An arginine stands at the edge of a helical patch of leucine, isoleucine and alanine on flagellar assembly protein H from Eubacteriales, offering a charge beside an otherwise largely nonpolar surface. This is the site for an 80-residue minibinder and its mutants. All structures and effects on binding described here are predicted by computation, and none has been measured.

Target sequence: MSIFEHDKEKEEKKFRKAERECGREKGLQQGLQEGLKEGLKEGLQQGRMEERKSLLALIAKMSAGGDADQIATLYDPEVMNAMQEKYGIR

Starting binder sequence: SHRRRFLELAERLEGATDAEIRQITAELLDLGQDIAENHLDDPDERRTAQPILQVLAVLTALVGDPEFRRRYRAIARRVN

In silico complex, binder last:
């Protein structure tokens, strides 16, 4: 049994662990940013600075009201509409 | 406390100018970084880091500064 074979096995385990952790981390960060970016871009397609202003006001209220864990799901129109209704934001 | 500071920063987002949004984002990055570096062993502080990261995901995208985005990703990596 060669030293190269032993080193190769160790490096494969390191690669699999690092790849799994890197992929999960990037997927989570990208999913949060991409989903929110797409929702913000759709609001900006209406050409309204008021849409961004309303979103920030909603985020402020959700943070104070205990709904901060749903901020990343605001890209979903049903969640956005429910939160806007709850906090009285257009 | 970190939670009180977070809530103060989040409240300022209402009506914020572009310059204020950038400043608030920087302060939230500092707050999240402090938790990630010094307070991960405290369950209450870890719970406070999650809403900070949620807000930072939006704010770093709005500001568009690559350095802010890099800092956000580093904090998220340590917390999660």
């Amino acid at each position: 049994m060669s030293i190269f074979e032993h080193d190769k096995e160790k490096e494969e385990k390191k690669f699999r662990k690092a790849e799994r952790e890197c992929g999960r981390e990037k997927g989570l960060q990208q999913g949060l940013q991409e989903g929110l970016k797409e929702g913000l871009k759709e609001g900006l397609q209406q050409g309204r600075m008021e849409e961004r202003k309303s979103l920030l006001a909603l985020i402020a209220k959700m943070s104070a009201g205990g709904d901060a864990d749903q901020i990343a799901t605001l890209y979903d129109p049903e969640v956005m509409n429910a939160m806007q209704e709850k906090y009285g934001i257009r | 406390s970190h939670r009180r500071r977070f809530l103060e920063l989040a409240e300022r987002l209402e009506g914020a100018t572009d310059a204020e949004i950038r400043q608030i984002t920087a302060e939230l990055l500092d707050l999240g970084q402090d938790i990630a570096e010094n307070h991960l062993d405290d369950p209450d502080e870890r719970r406070t880091a999650q809403p900070i990261l949620q807000v930072l995901a939006v704010l770093t995208a709005l500001v568009g500064d690559p350095e802010f985005r890099r800092r956000y990703r580093a904090i998220a990596r340590r917390v999660n």

In the starting complex, binder D18 forms a salt bridge with that arginine, target R52. Binder I21 and L62 lie against target L56, while binder V55 and V58 meet target I59. Further along, binder F6 rests on target S63, and binder Q54 hydrogen bonds to the backbone of target A72. Each mutant is compared with the parent sequence, meaning the best design up to that point.

I21L, in binder helix 2, raises predicted affinity. Leucine only grazes target L56, where isoleucine sits firmly, but contacts form elsewhere: binder L13 with target L56, binder Q54 with target A68, and binder V58 with target I71. Moving the side chain's branch away from the backbone may let the surrounding residues settle more closely onto the target. This mutant becomes the parent sequence.

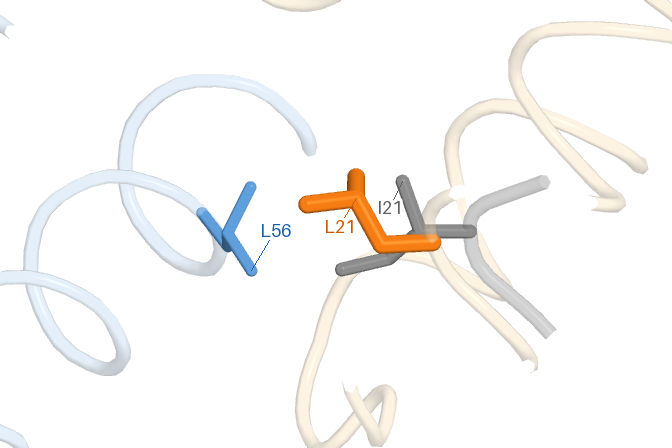
I21L beside target L56, with the old side chain in gray, the new one in orange and the target in blue. In every panel, a dashed line is a polar contact in that particular model; the text goes by what most predictions agree on, which may be fewer bonds.

With L13F, in helix 1, predicted affinity falls sharply. The parent's leucine nestles against target L56 and I59, whereas the mutant has no reliably modelled binding position. A rigid aromatic ring is probably too bulky for the space between these aliphatic side chains. Leucine stays.

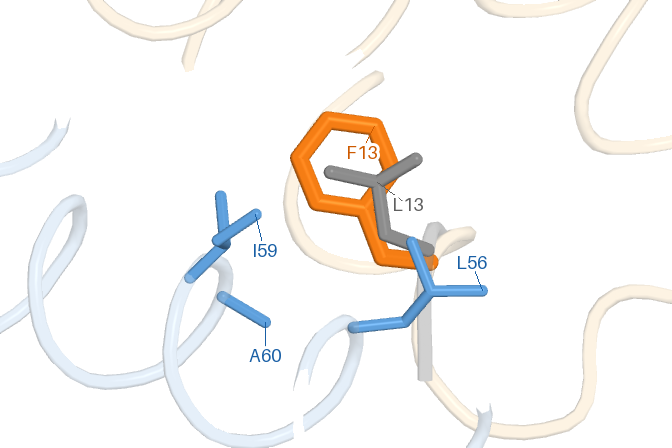
L13F superimposed on the parent's pose, with target L56, I59 and A60.

A74R, in helix 4, leaves predicted affinity essentially unchanged. Neither alanine nor arginine makes a lasting contact with the target, so the added length and charge apparently find no partner. The substitution is not carried forward.

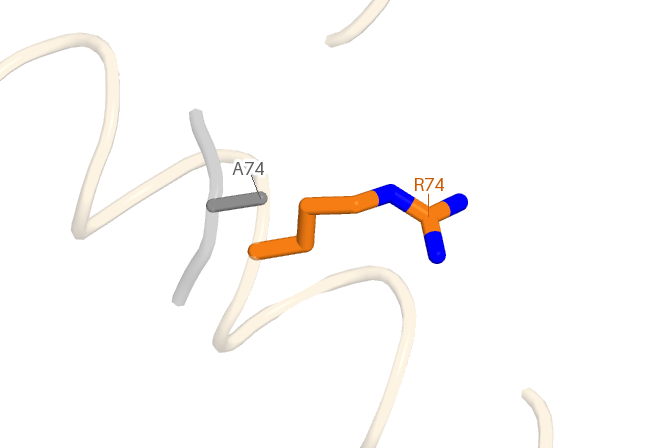
A74R, with no target residue near enough to be drawn.

The helix 1 mutant A10M ranks about level with the parent sequence. Alanine brushes target A60 and S63, and the longer methionine makes fuller contact with S63. Covering a small polar side chain may offer little hydrophobic reward, and alanine is retained.

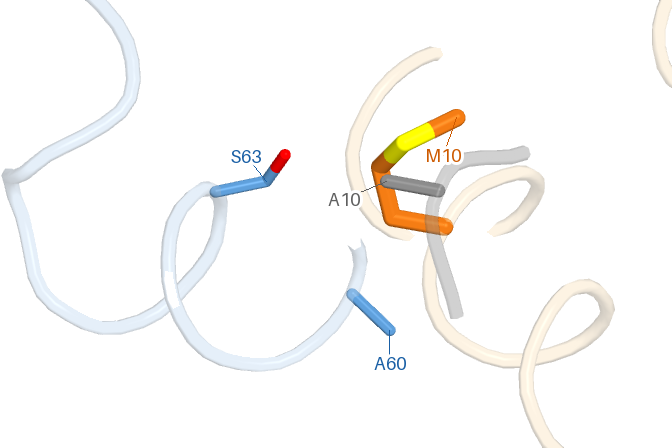
A10M with target A60 and S63.

V55M, in helix 3, makes little difference to predicted affinity. Methionine preserves valine's contact with target I59 and also reaches target I71. In addition, binder F6 meets target A68, and the backbone of binder A16 hydrogen bonds to target R52. The cost of ordering a flexible side chain might offset these gains, although the contacts alone do not explain the tie. The parent sequence keeps valine.

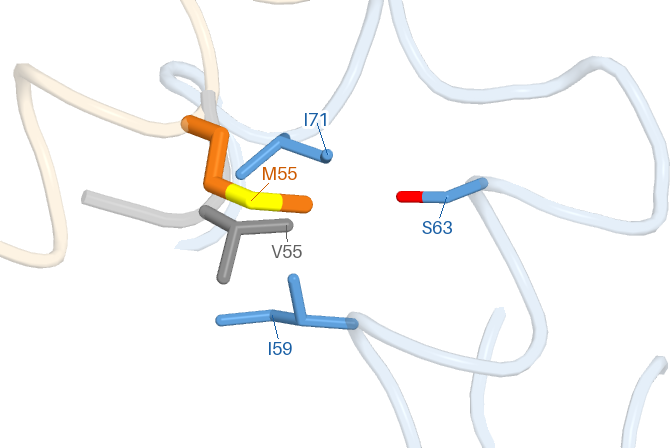
V55M with target I59, S63 and I71.

Predicted affinity decreases with L13I, in helix 1. Leucine spans target L56 and I59, but isoleucine holds only L56, and the binder shifts on the target. The two side chains are equal in size and differ in where they branch. Taken with L13F, this suggests that the position depends on leucine's shape as well as its hydrophobicity, and the substitution is dropped.

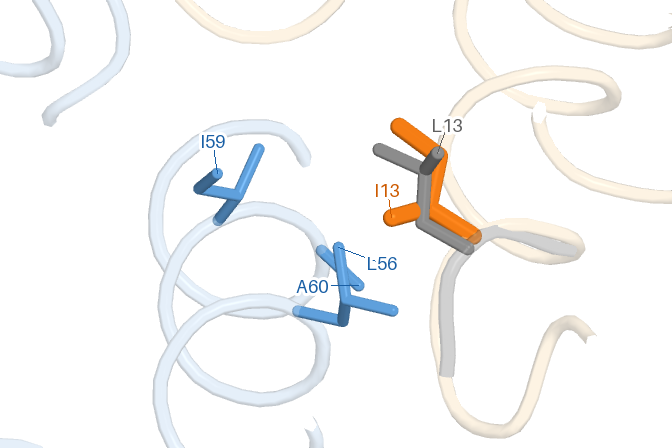
L13I with target L56, I59 and A60.

Q54R, in helix 3, is strongly disfavored by the calculation. In the parent, glutamine lies against target A68, D69 and A72 and hydrogen bonds to the backbone of target I71 and A72. With arginine, the binder cannot be placed with confidence. Although the acidic D69 is close by, arginine is longer than glutamine and its side chain can only donate hydrogen bonds, so it probably cannot reproduce the amide's fit. Glutamine remains.

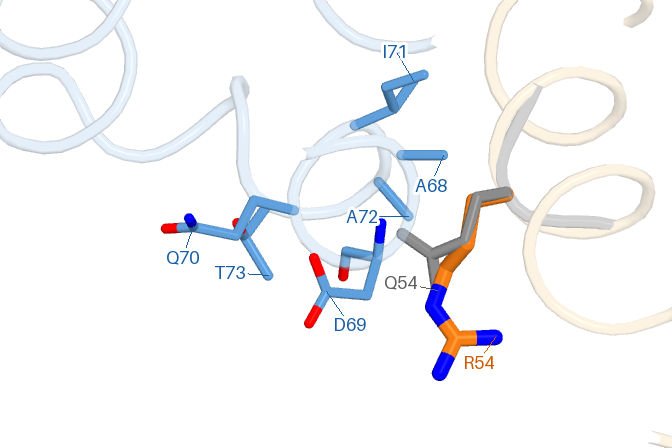
Q54R superimposed on the parent's pose, with target residues A68 through T73.

Q54L, at the same position, ranks far lower than the parent sequence. Leucine is nearer to glutamine in size but has no polar group to offer the backbone of target I71 and A72, and no dependable complex emerges. Since neither a charged nor a nonpolar replacement serves, the likely requirement is hydrogen bonding at glutamine's particular reach. This mutant is also set aside.

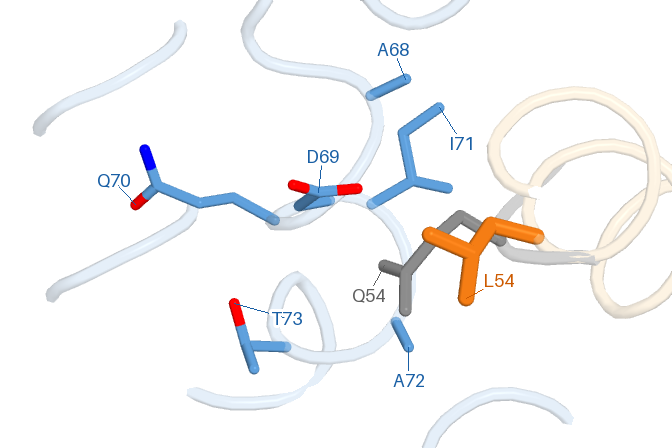
Q54L with target residues A68 through T73.

A16Q, in the loop between helices 1 and 2, brings a large decrease in predicted affinity. Locally, a faint contact with target L56 is traded for a faint one with target R52. The losses are in helix 3: binder Q54 gives up its hydrogen bond to the backbone of target I71, binder V58 leaves that same isoleucine, and binder L62 leaves target L55. A larger loop residue may disturb how the whole binder is seated. Alanine is kept.

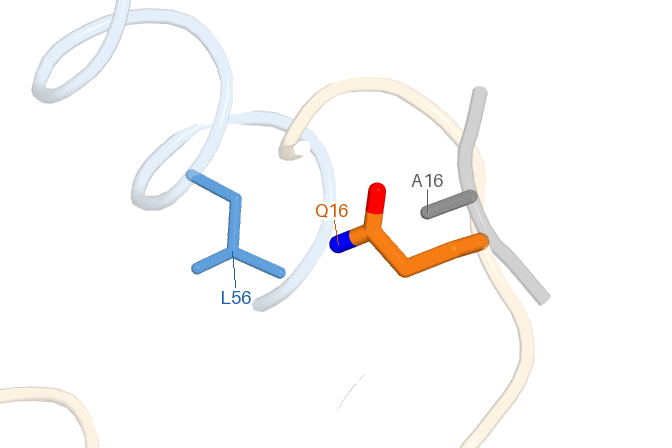
A16Q with target L56.

Predicted affinity rises with A61R, in helix 3. Alanine lightly touches target K37 and K41, while arginine has no consistent partner in this mutant, so direct contacts do not account for the gain. Longer-range attraction to the target's many glutamates is one possibility. The parent sequence is now I21L/A61R.

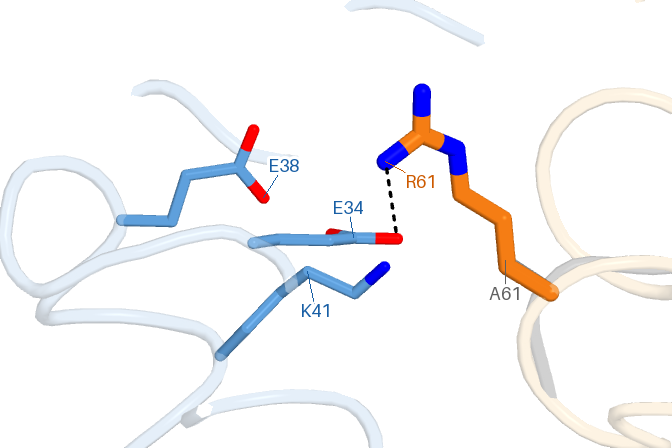
A61R, with the previous binder superimposed on the new pose, near target E34, E38 and K41.

For F6N, in helix 1, predicted affinity falls steeply. Phenylalanine lays its ring against target S63, and with asparagine the binder's placement becomes uncertain. The target's side chains are small along this stretch, so a broad ring can plausibly cover surface that a short polar amide leaves open. Phenylalanine stays in the parent sequence.

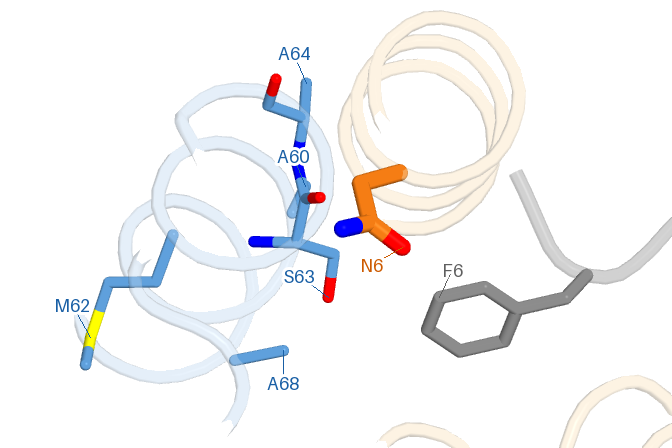
F6N superimposed on the parent's pose, with target A60, M62, S63, A64 and A68.

A57L, in binder helix 3, ranks lower. Both side chains make only glancing contact with target A72, but with leucine the binder moves, separating binder L13 from target I59 and binder Q54 from target A68. The extra bulk seems to displace useful contacts without supplying any of its own, and it is not adopted.

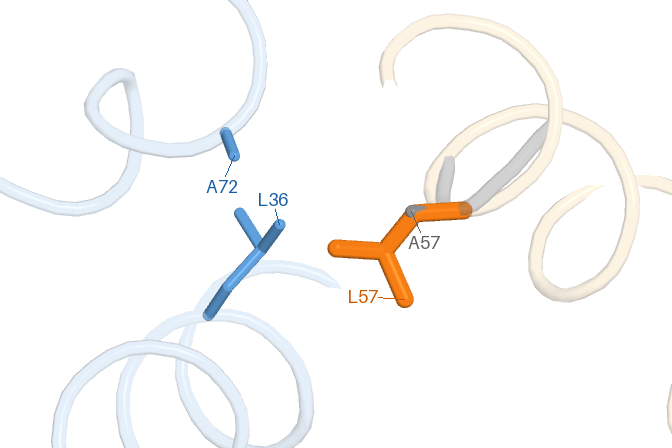
A57L, with the previous binder superimposed on the new pose, near target L36 and A72.

The calculation heavily disfavors V63Y, also in helix 3. Neither residue engages the target steadily, yet the binder changes position, binder L13 loses target I59, and binder Q54 loses its hydrogen bond to the backbone of target I71. The effect is presumably indirect, perhaps because a large ring alters how the binder's own helices fit together. Valine is retained.

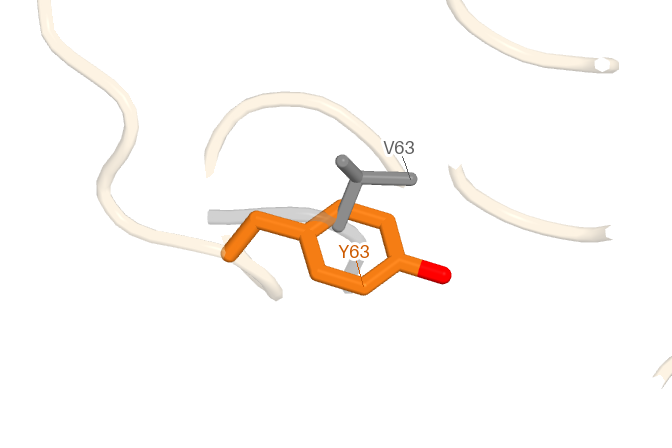
V63Y, with no target residue close enough to appear.

D18E, in helix 2, has about the same predicted affinity as the parent sequence. Aspartate forms a salt bridge with target R52, whereas glutamate, longer by a methylene group, only skims it. The exact geometry of this pair appears to matter little, though both residues are acidic and the value of the charge itself is untested. Aspartate stays.

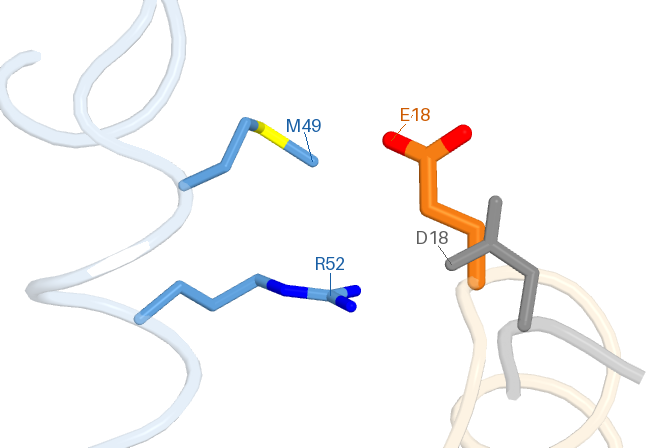
D18E with target M49 and R52.

L62S, in helix 3, lowers predicted affinity by a wide margin. The parent's leucine sits against target L55, and the serine mutant yields no convincing arrangement of the two proteins. A small hydroxyl side chain removes nonpolar bulk that may support both the interface and the binder's own core. Leucine is kept.

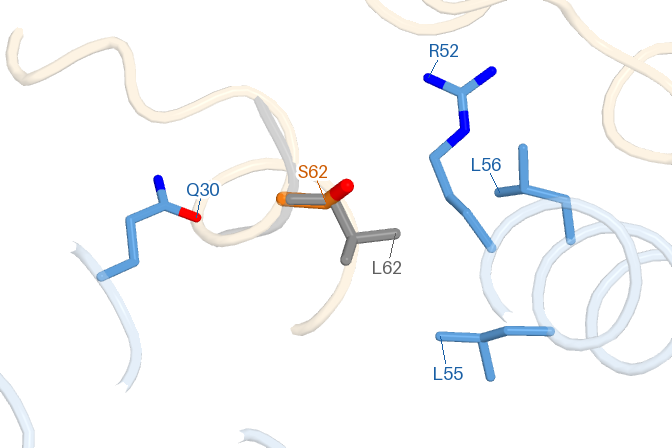
L62S superimposed on the parent's pose, with target Q30, R52, L55 and L56.

With P51D, in helix 3, predicted affinity increases. Proline hardly reaches target A68, while aspartate rests against it. The binder also shifts, and binder L62 parts from target L55, which suggests that the cost of L62S involves more than that contact. Proline lacks the backbone NH used in helical hydrogen bonding, so the benefit could come from removing it as much as from adding aspartate. The parent sequence becomes I21L/P51D/A61R.

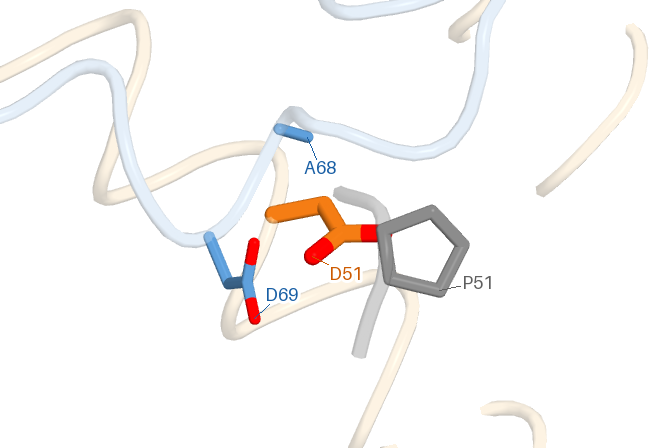
P51D with target A68 and D69.

Y72N, in helix 4, is neither favored nor disfavored by the calculation. This tyrosine contacts target Q33 in the starting complex but has no stable partner in the current parent, and asparagine finds none either. The binder moves, but the ring seems dispensable here. The parent sequence is unchanged.

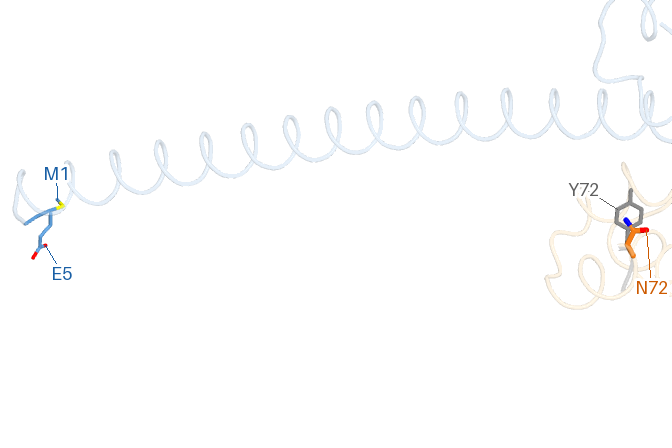
Y72N with target M1 and E5.

Predicted affinity holds roughly steady with R69H, also in helix 4. Arginine hydrogen bonds to target H6, while histidine makes no persistent contact. As the binder repositions, its R61 comes to lie against target I3. That contact may compensate, or the lost hydrogen bond may simply be worth little. The substitution is not taken up.

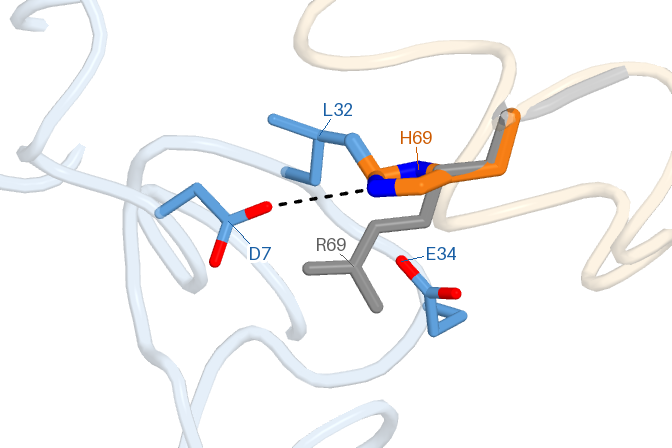
R69H, with the previous binder superimposed on the new pose, near target D7, L32 and E34.

The best design of the series is I21L/P51D/A61R, which ranks far higher than the starting binder and has a confidently modelled interface. In this complex, binder R61 does have a partner, lying against target E5 and hydrogen bonding to its backbone.

Final binder sequence: SHRRRFLELAERLEGATDAELRQITAELLDLGQDIAENHLDDPDERRTAQDILQVLAVLTRLVGDPEFRRRYRAIARRVN

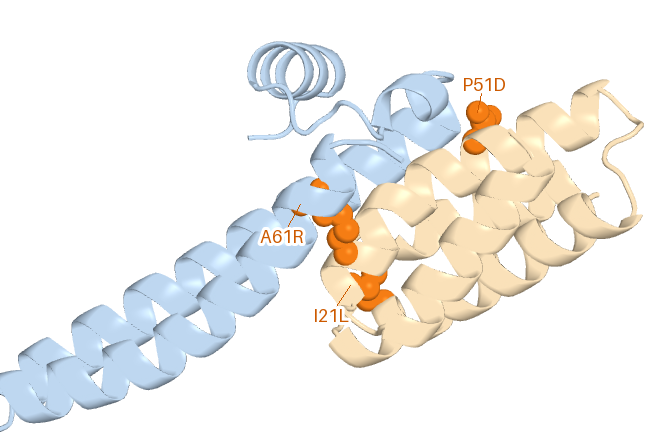
The whole final complex, with the target in pale blue, the binder in pale orange and the I21L/P51D/A61R side chains as orange spheres.

Against this target, the predictions favor a closely fitted aliphatic surface over target L56, I59 and I71. Binder L13, L21, V55 and V58 supply it, and shape matters: leucine is preferred to isoleucine at positions 13 and 21, while position 55 accepts valine or methionine. Beside this patch, they favor glutamine at binder position 54 for hydrogen bonds to the backbone of target I71 and A72, phenylalanine at position 6 over target S63, and leucine's nonpolar bulk at position 62. Aspartate is preferred to proline at binder position 51, next to target A68, and arginine to alanine at position 61. Either acidic residue serves opposite target R52, and the substitutions tried in helix 4 make little difference.

The changes to avoid, according to the predictions, are replacing binder Q54, reshaping binder L13, and putting small polar residues at binder positions 6 or 62. They also favor keeping alanine at binder positions 16 and 57 and valine at 63. These residues have little or no contact with the target, but the larger side chains tried there cost contacts at the center of the interface.